The target is a CRP-like cAMP-binding protein from Actinopolymorpha.

Target sequence: MDSKEMAEFAGHPILNGLRDDLLASLAAHARTIRFPAETRIFDEGQVADRFWLVCDGQVALDLHVPGRGMLLVDTVSPGAVLGWSWLFPPYRWRFGATAAAPTRAMEIAAGPVRELAENDAEFGRATYQRLSEVAVGRLQATRLRLLDVDVEAAERPSSA

Starting minibinder: SKFSFRGLINFEEIIILAFLLKKLKKLMGPEDYKRIFEAIAKELGVSPDELDEFVDEFSRFIH

Co-folded model of the target and the binder:
């Protein structure tokens, strides 16, 4: 990763404010990647072995419903994370992803990140804390209260 | 009631948050974890007890 790439990596909103040694550890497993518009990035059910920090462009998330086709469920914009299912078992994508426009991202290998988080308590704390802050922001951005989620969960006690 | 696409996204986001909090609980001292947990509950507009109940309920789907 050259100095221009490293400066962009360190400046990404998700990584901003992390210590330099933690950034260097992540950067060792990252590369810039470009997706032409309409590129299928991953399918639901595939192994979630990497994730992306979107720098430019836009990614559409979808869910295939038999008899109904693919339905748009969300979009991922610059400054956001594409791909979360790598964090927890069974480590398989829960949605599909397609570049809705020409998209540039920093692709990060999930395996090395999981290993770092397990073998270095400071890395784990910093990484999981930053990701929890992002997840809270996503919940707030949907403008849905946890009360709304609680009502739906109570109506569907066997929900996955 | 019908399962909505917005509700589906919120369900996964709650699962993600529940997983991350479980990891942080193991990686932080109890006072530091309590501060973060209470800050998150405040930011989401729920009590800490409500957040704890949601995390417990949804974390069962991870294990």
């Amino acid at each position: 990763m050259d100095s221009k790439e490293m400066a962009e990596f360190a400046g990404h909103p998700i990584l901003n404010g992390l210590r330099d040694d933690l950034l260097a550890s992540l950067a060792a497993h990252a590369r810039t990647i470009r997706f032409p518009a309409e590129t299928r990035i991953f399918d639901e059910g595939q192994v979630a072995d990497r994730f992306w920090l979107v720098c430019d462009g836009q990614v559409a998330l979808d869910l295939h419903v038999p008899g109904r086709g693919m339905l748009l469920v969300d979009t991922v914009s610059p400054g956001a994370v594409l791909g979360w299912s790598w964090l927890f078992p069974p480590y398989r994508w829960r949605f599909g992803a397609t570049a809705a426009a020409p998209t540039r991202a920093m692709e990060i290998a999930a395996g090395p990140v999981r290993e770092l988080a397990e073998n270095d308590a400071e890395f784990g704390r910093a990484t999981y804390q930053r990701l929890s802050e992002v997840a809270v922001g996503r919940l707030q951005a949907t403008r849905l209260r946890l009360l709304d989620v609680d009502v739906e969960a109570a109506e569907r006690p066997s929900s996955a | 009631s019908k399962f909505s696409f917005r509700g589906l996204i919120n369900f996964e986001e709650i699962i993600i948050l529940a997983f991350l909090l479980k990891k942080l609980k193991k990686l932080m001292g109890p006072e530091d974890y309590k501060r973060i947990f209470e800050a998150i509950a405040k930011e989401l507009g729920v009590s800490p007890d409500e957040l704890d109940e949601f995390v417990d309920e949804f974390s069962r789907f991870i294990h």

All structures and binding outcomes here are computational predictions, and none has been measured.

## Variant 1

The binder's Glu13 salt-bridges target Arg138 near the like-charged Asp74, its Glu43 touches target Val136, and its Leu44 meets target Val136, Leu139 and Leu146. What does E13L+E43L+L44Y do?

Result: Computed binding is about level, so the starting sequence remains the working design. The pose shifts, and the tyrosine hydrogen-bonds to the target backbone at residues 144–146. Leu13 sheds both the salt bridge and the repulsion, so gains and losses may cancel.

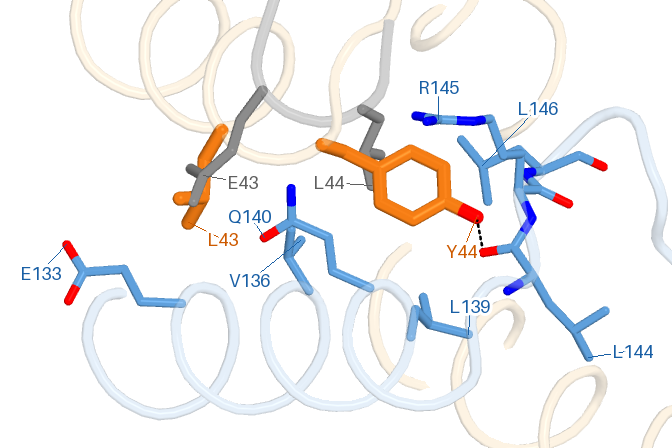
L44Y and E43L near target Val136, Leu139 and Leu146, with old side chains gray, new ones orange and target residues blue. Only one of the repeated predictions is pictured each time, with dashes for its possible hydrogen bonds; the text goes by what most predictions agree on, which may be fewer bonds.

## Variant 2

Leu20, on the binder's first helix, nestles among target Leu87, Tyr128, Leu131 and Ser132. How does L20F fare?

Result: It comes out far behind in the prediction, with no reliable placement on the target. The rigid ring probably fits this pocket badly.

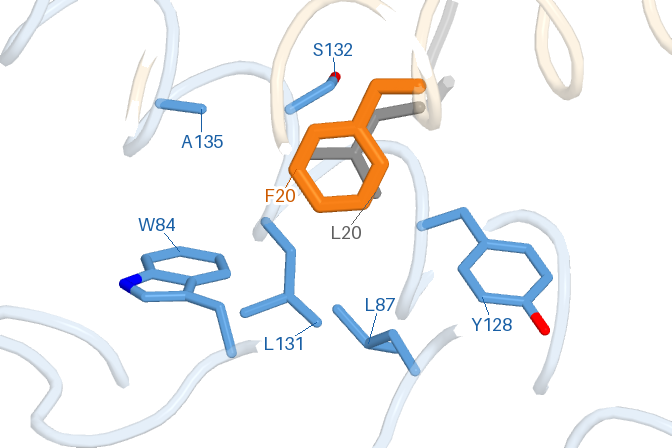
L20F beside target Leu87, Tyr128, Leu131 and Ser132.

## Variant 3

Leu44, on the binder's second helix, rests against target Val136, Leu139 and Leu146. What follows from L44I?

Result: The score hardly moves, and the edit is dropped. In a shifted pose, isoleucine keeps target Val136 and Leu139, loses Leu146 and makes a backbone hydrogen bond to Arg143. Either hydrophobic isomer seems to serve.

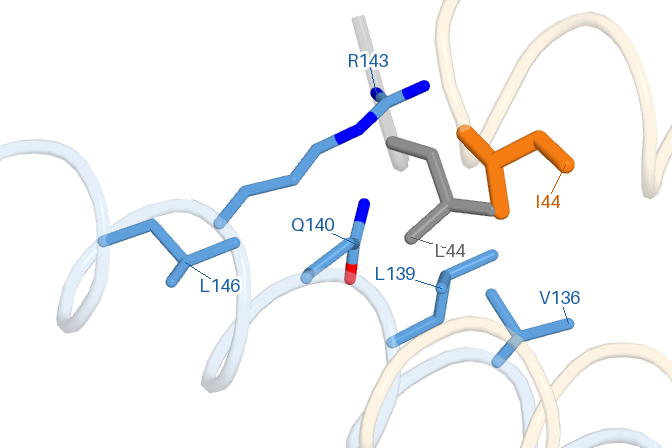
L44I with target Val136, Leu139, Arg143 and Leu146.

## Variant 4

The binder's Leu27 lies across target Ala121, Gly124, Arg125 and Tyr128. What happens with L27Q?

Result: This is a poorer predicted binder. Glutamine hydrogen-bonds to the backbone of target Ala117 and Arg125 but no longer packs against Ala121 or Arg125. The polar bonds apparently fail to repay the lost hydrophobic cover.

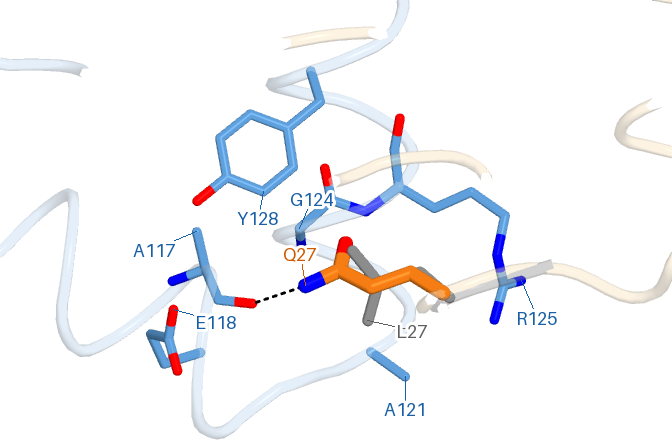
L27Q near target Ala117, Ala121, Arg125 and Tyr128.

## Variant 5

What does L20M do in the target pocket of Leu87, Tyr128, Leu131 and Ser132?

Result: Computed binding falls steeply, and the pose becomes uncertain. Methionine is hydrophobic and close to leucine in size, which suggests that leucine's branched shape matters.

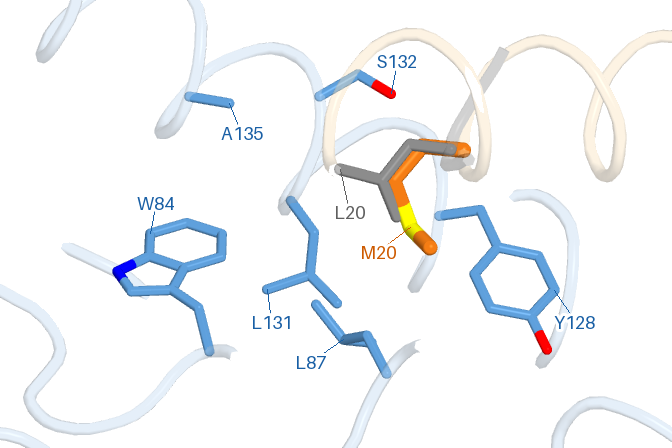
L20M among target Leu87, Tyr128, Leu131 and Ser132.

## Variant 6

Ile36, on the binder's second helix, touches only target Gln129. How does I36L compare?

Result: It comes out ahead in the prediction and becomes the working design. Leu36 merely grazes target Gln129, so the contacts do not explain the gain. Leucine's stronger preference for helices might contribute.

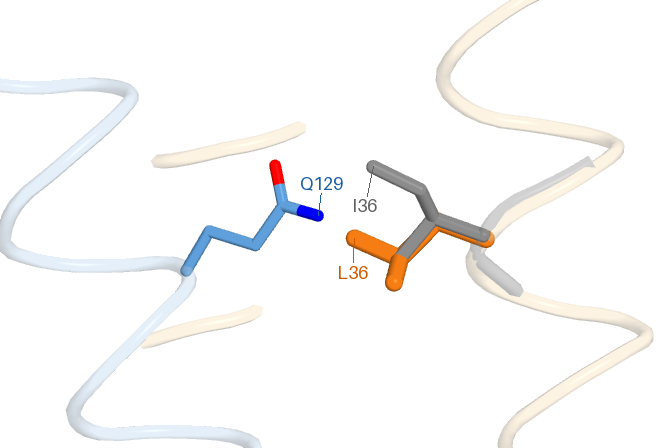
I36L next to target Gln129.

## Variant 7

The binder's terminal His63 has no consistent contact with the target. What is the effect of H63Q?

Result: Predicted binding is essentially unchanged, and histidine stays. Glutamine finds no lasting partner either, as suits a position away from the interface.

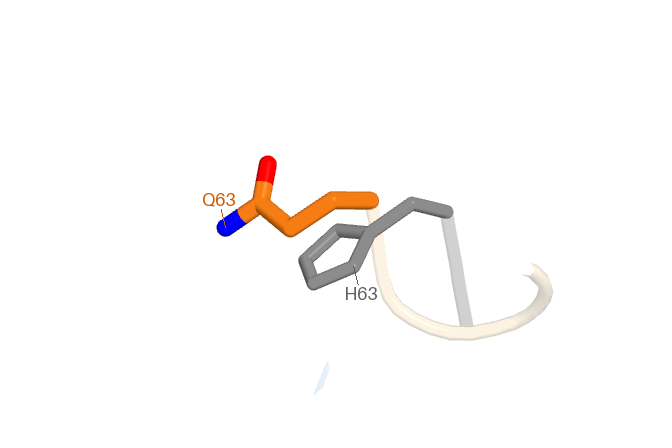
H63Q, with no target residue near enough to draw.

## Variant 8

In the working design, Leu44 touches target Val136 and Leu139, and its backbone hydrogen-bonds to target Arg143. How does L44Y fare alone?

Result: It is far inferior by the score. Tyrosine loses target Val136 and lacks the bonds to residues 144–146 seen in variant 1. Its fit may depend on that variant's other edits or shifted pose, though the residue at binder position 36 also differs.

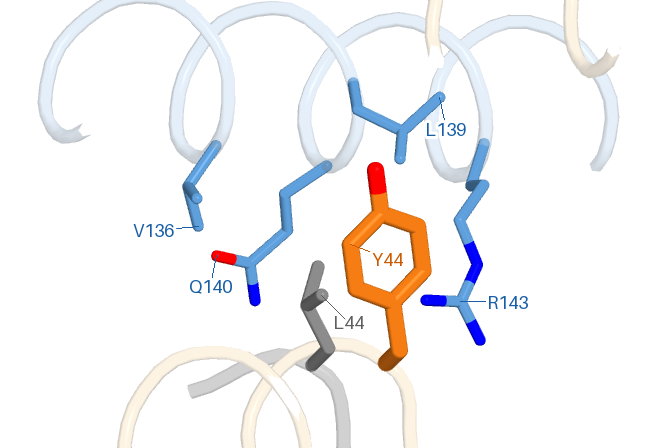
L44Y with target Val136, Leu139, Gln140 and Arg143.

## Variant 9

The binder's Leu20 still sits against target Leu87, Tyr128, Leu131 and Ser132. What comes of L20W?

Result: The variant is a much poorer predicted binder and has no dependable pose. Tryptophan is probably too bulky for a pocket matched to leucine.

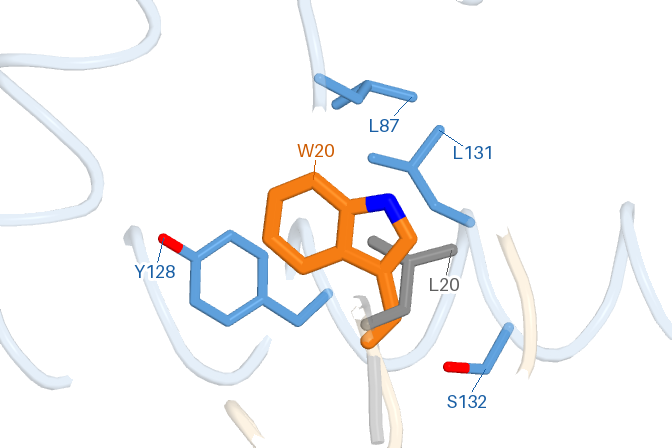
L20W beside target Leu87, Tyr128, Leu131 and Ser132.

## Variant 10

With Leu36 in place, the binder's Leu27 still covers target Ala121, Gly124, Arg125 and Tyr128. What does L27Q do now?

Result: Computed binding goes down sharply. Glutamine makes the same bonds to the target backbone as before, again at the expense of packing. The contacts do not make clear why the penalty is larger.

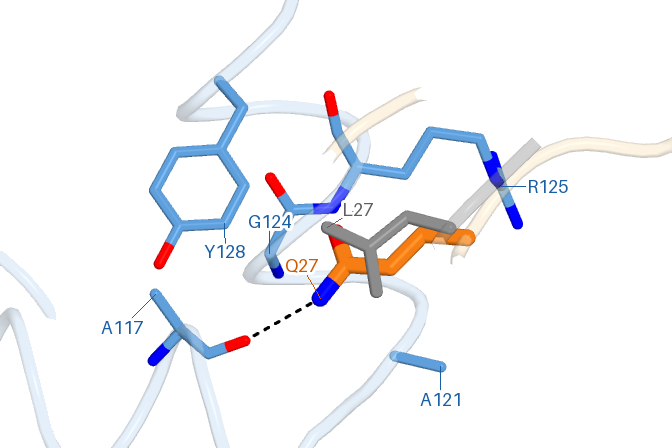
L27Q near target Ala117, Gly124, Arg125 and Tyr128.

## Variant 11

How does L27A perform on that same target patch, from Ala121 to Tyr128?

Result: It comes out behind in the prediction. Alanine reaches only target Arg125. Together with the glutamine results, this suggests that the patch needs a side chain that is both nonpolar and long enough to cover it.

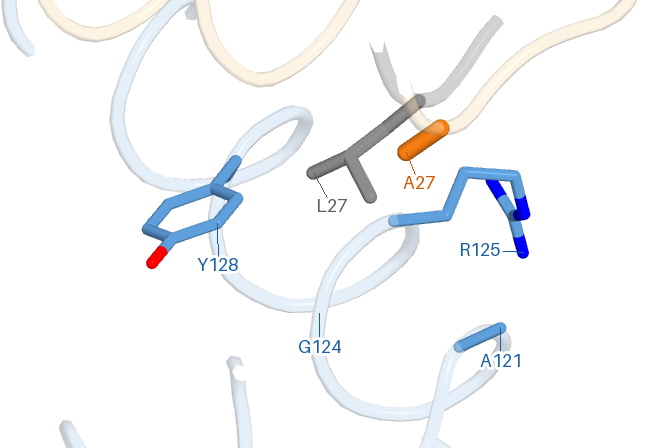
L27A facing target Ala121, Gly124, Arg125 and Tyr128.

## Variant 12

At the start of the binder's first helix, Leu8 brushes target Leu63, Ile9 meets target Val73, Asp74 and Phe95, and Asn10 touches target Leu139. What does L8P+I9V+N10E bring?

Result: The variant is superior by the score and becomes the working design. Pro8 packs against target Leu63 and Phe95, while Val9 and Glu10 keep their predecessors' partners. The binder's Arg6 gains target Leu146 and a salt bridge to Asp150, and its Phe11 reaches target Arg94. Proline and glutamate both suit a helix's first turn and may settle this end, but no single edit can be credited.

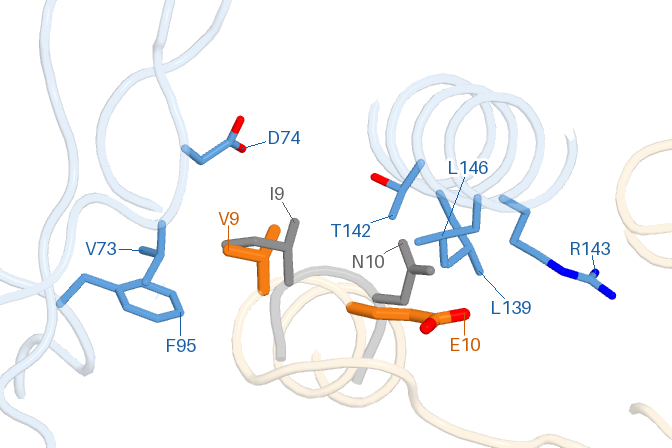
I9V and N10E near target Val73, Asp74, Phe95 and Leu139.

## Variant 13

The binder's Glu10 touches target Leu139. What does E10Y change?

Result: The two designs are roughly tied in the prediction, and glutamate stays. Tyrosine adds target Thr142 and Arg143, but the binder loses Arg6's salt bridge, Phe11's contact with target Arg94 and Ile14's with target Leu139. These changes plausibly offset each other.

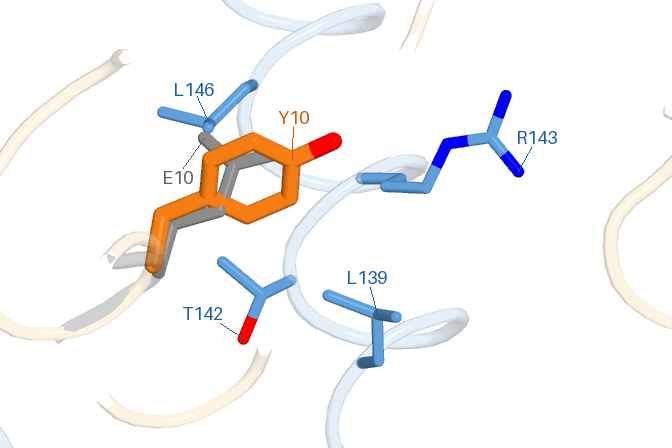
E10Y with target Leu139, Thr142 and Arg143.

## Variant 14

The binder's Leu20 fills the pocket by target Leu131, its Met28 touches target Arg125, and its Glu43 contacts target Val136 and Gln140. How does L20K+M28L+E43S fare?

Result: It falls far behind in the prediction, without a trustworthy pose. Burying lysine's charge in a mostly nonpolar pocket is the likeliest cause, although the other edits may contribute.

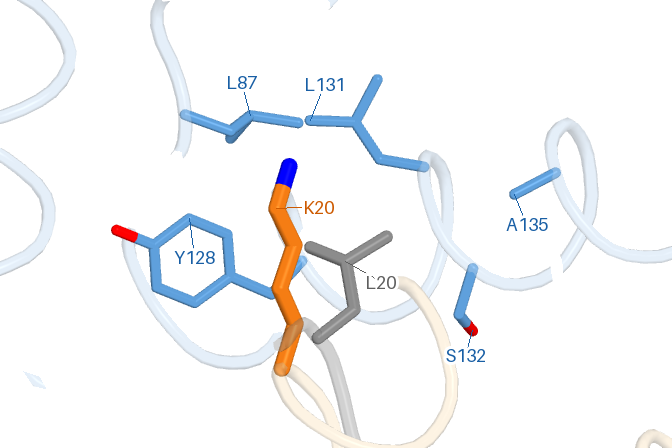
L20K, overlaid on the earlier pose, among target Leu87, Tyr128, Leu131 and Ser132.

## Variant 15

The binder's Arg6 contacts target Leu146 and Asp150, its Leu20 occupies the same pocket, and its Leu44 touches target Leu139 and Arg143. What follows from R6H+L20G+L44I?

Result: Computed binding goes down. His6 loses the salt bridge, Gly20 only skims target Tyr128 and Ser132, and Ile44 trades target Leu139 for Val136. Since L44I was neutral earlier, the emptied pocket and lost charge pair are the likelier causes, but their shares cannot be separated.

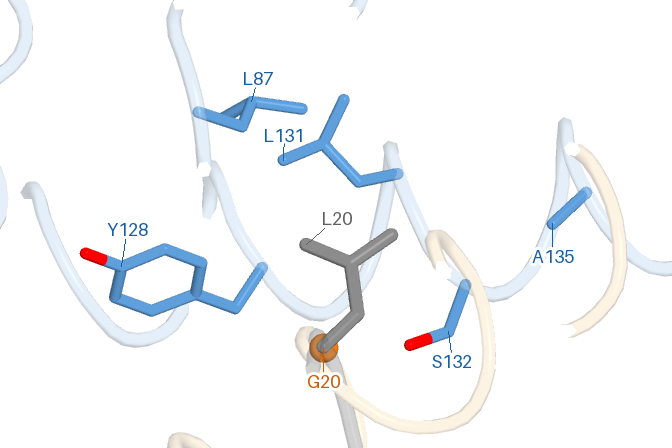
L20G beside target Leu87, Tyr128, Leu131 and Ser132.

## Variant 16

Leu24, on the binder's first helix, lies against target Arg125, Tyr128 and Gln129. What does L24R do?

Result: It is much inferior by the score, and no convincing pose emerges. Arginine probably disrupts the packing while bringing positive charge close to target Arg125.

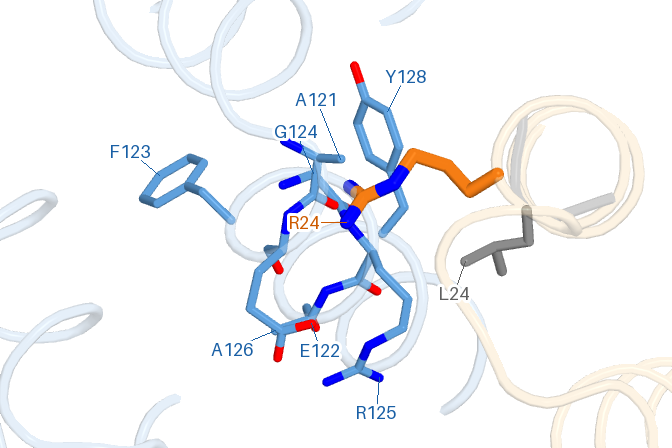
L24R, overlaid on the earlier pose, near target Arg125 and Tyr128.

## What the predictions favor

The best design is variant 12, which carries L8P+I9V+N10E+I36L. It is a far better predicted binder than the start, with a confidently modelled interface.

Final sequence: SKFSFRGPVEFEEIIILAFLLKKLKKLMGPEDYKRLFEAIAKELGVSPDELDEFVDEFSRFIH

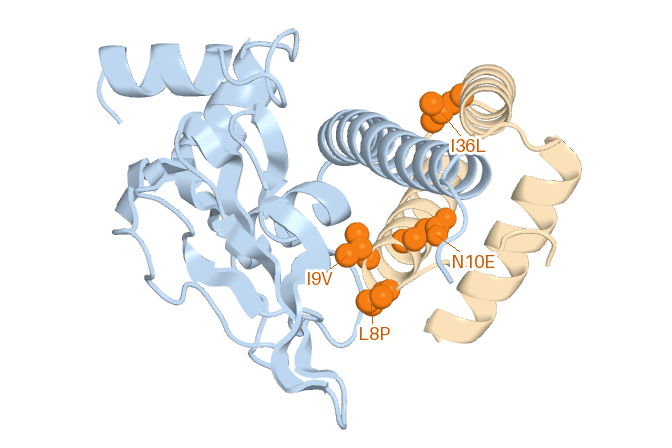
The final complex, with the target pale blue, the binder pale orange and changed side chains as orange spheres.

The predictions favor a hydrophobic face on the binder's first helix, with leucines at 20, 24 and 27 along the target surface around Tyr128. Binder position 20 appears especially particular about shape, and position 27 needs nonpolar reach. The binder's Ile15, Ile16 and Phe19 extend this face over target Trp84, Leu87 and Phe88, though they are untested.

Binder Pro8, Val9 and Glu10 are favored as a group, near target Phe95 and Leu139. The modelled interface also pairs binder Arg6, Glu13 and Lys23 with target Asp150, Arg138 and Glu118, respectively, although none is tested alone. On the binder's second helix, leucine is preferred at 36, and leucine or isoleucine suits 44.

The predictions argue against aromatic residues or methionine at binder position 20, and probably lysine or glycine too. They also disfavor arginine at 24, glutamine or alanine at 27, and tyrosine as a lone edit at 44.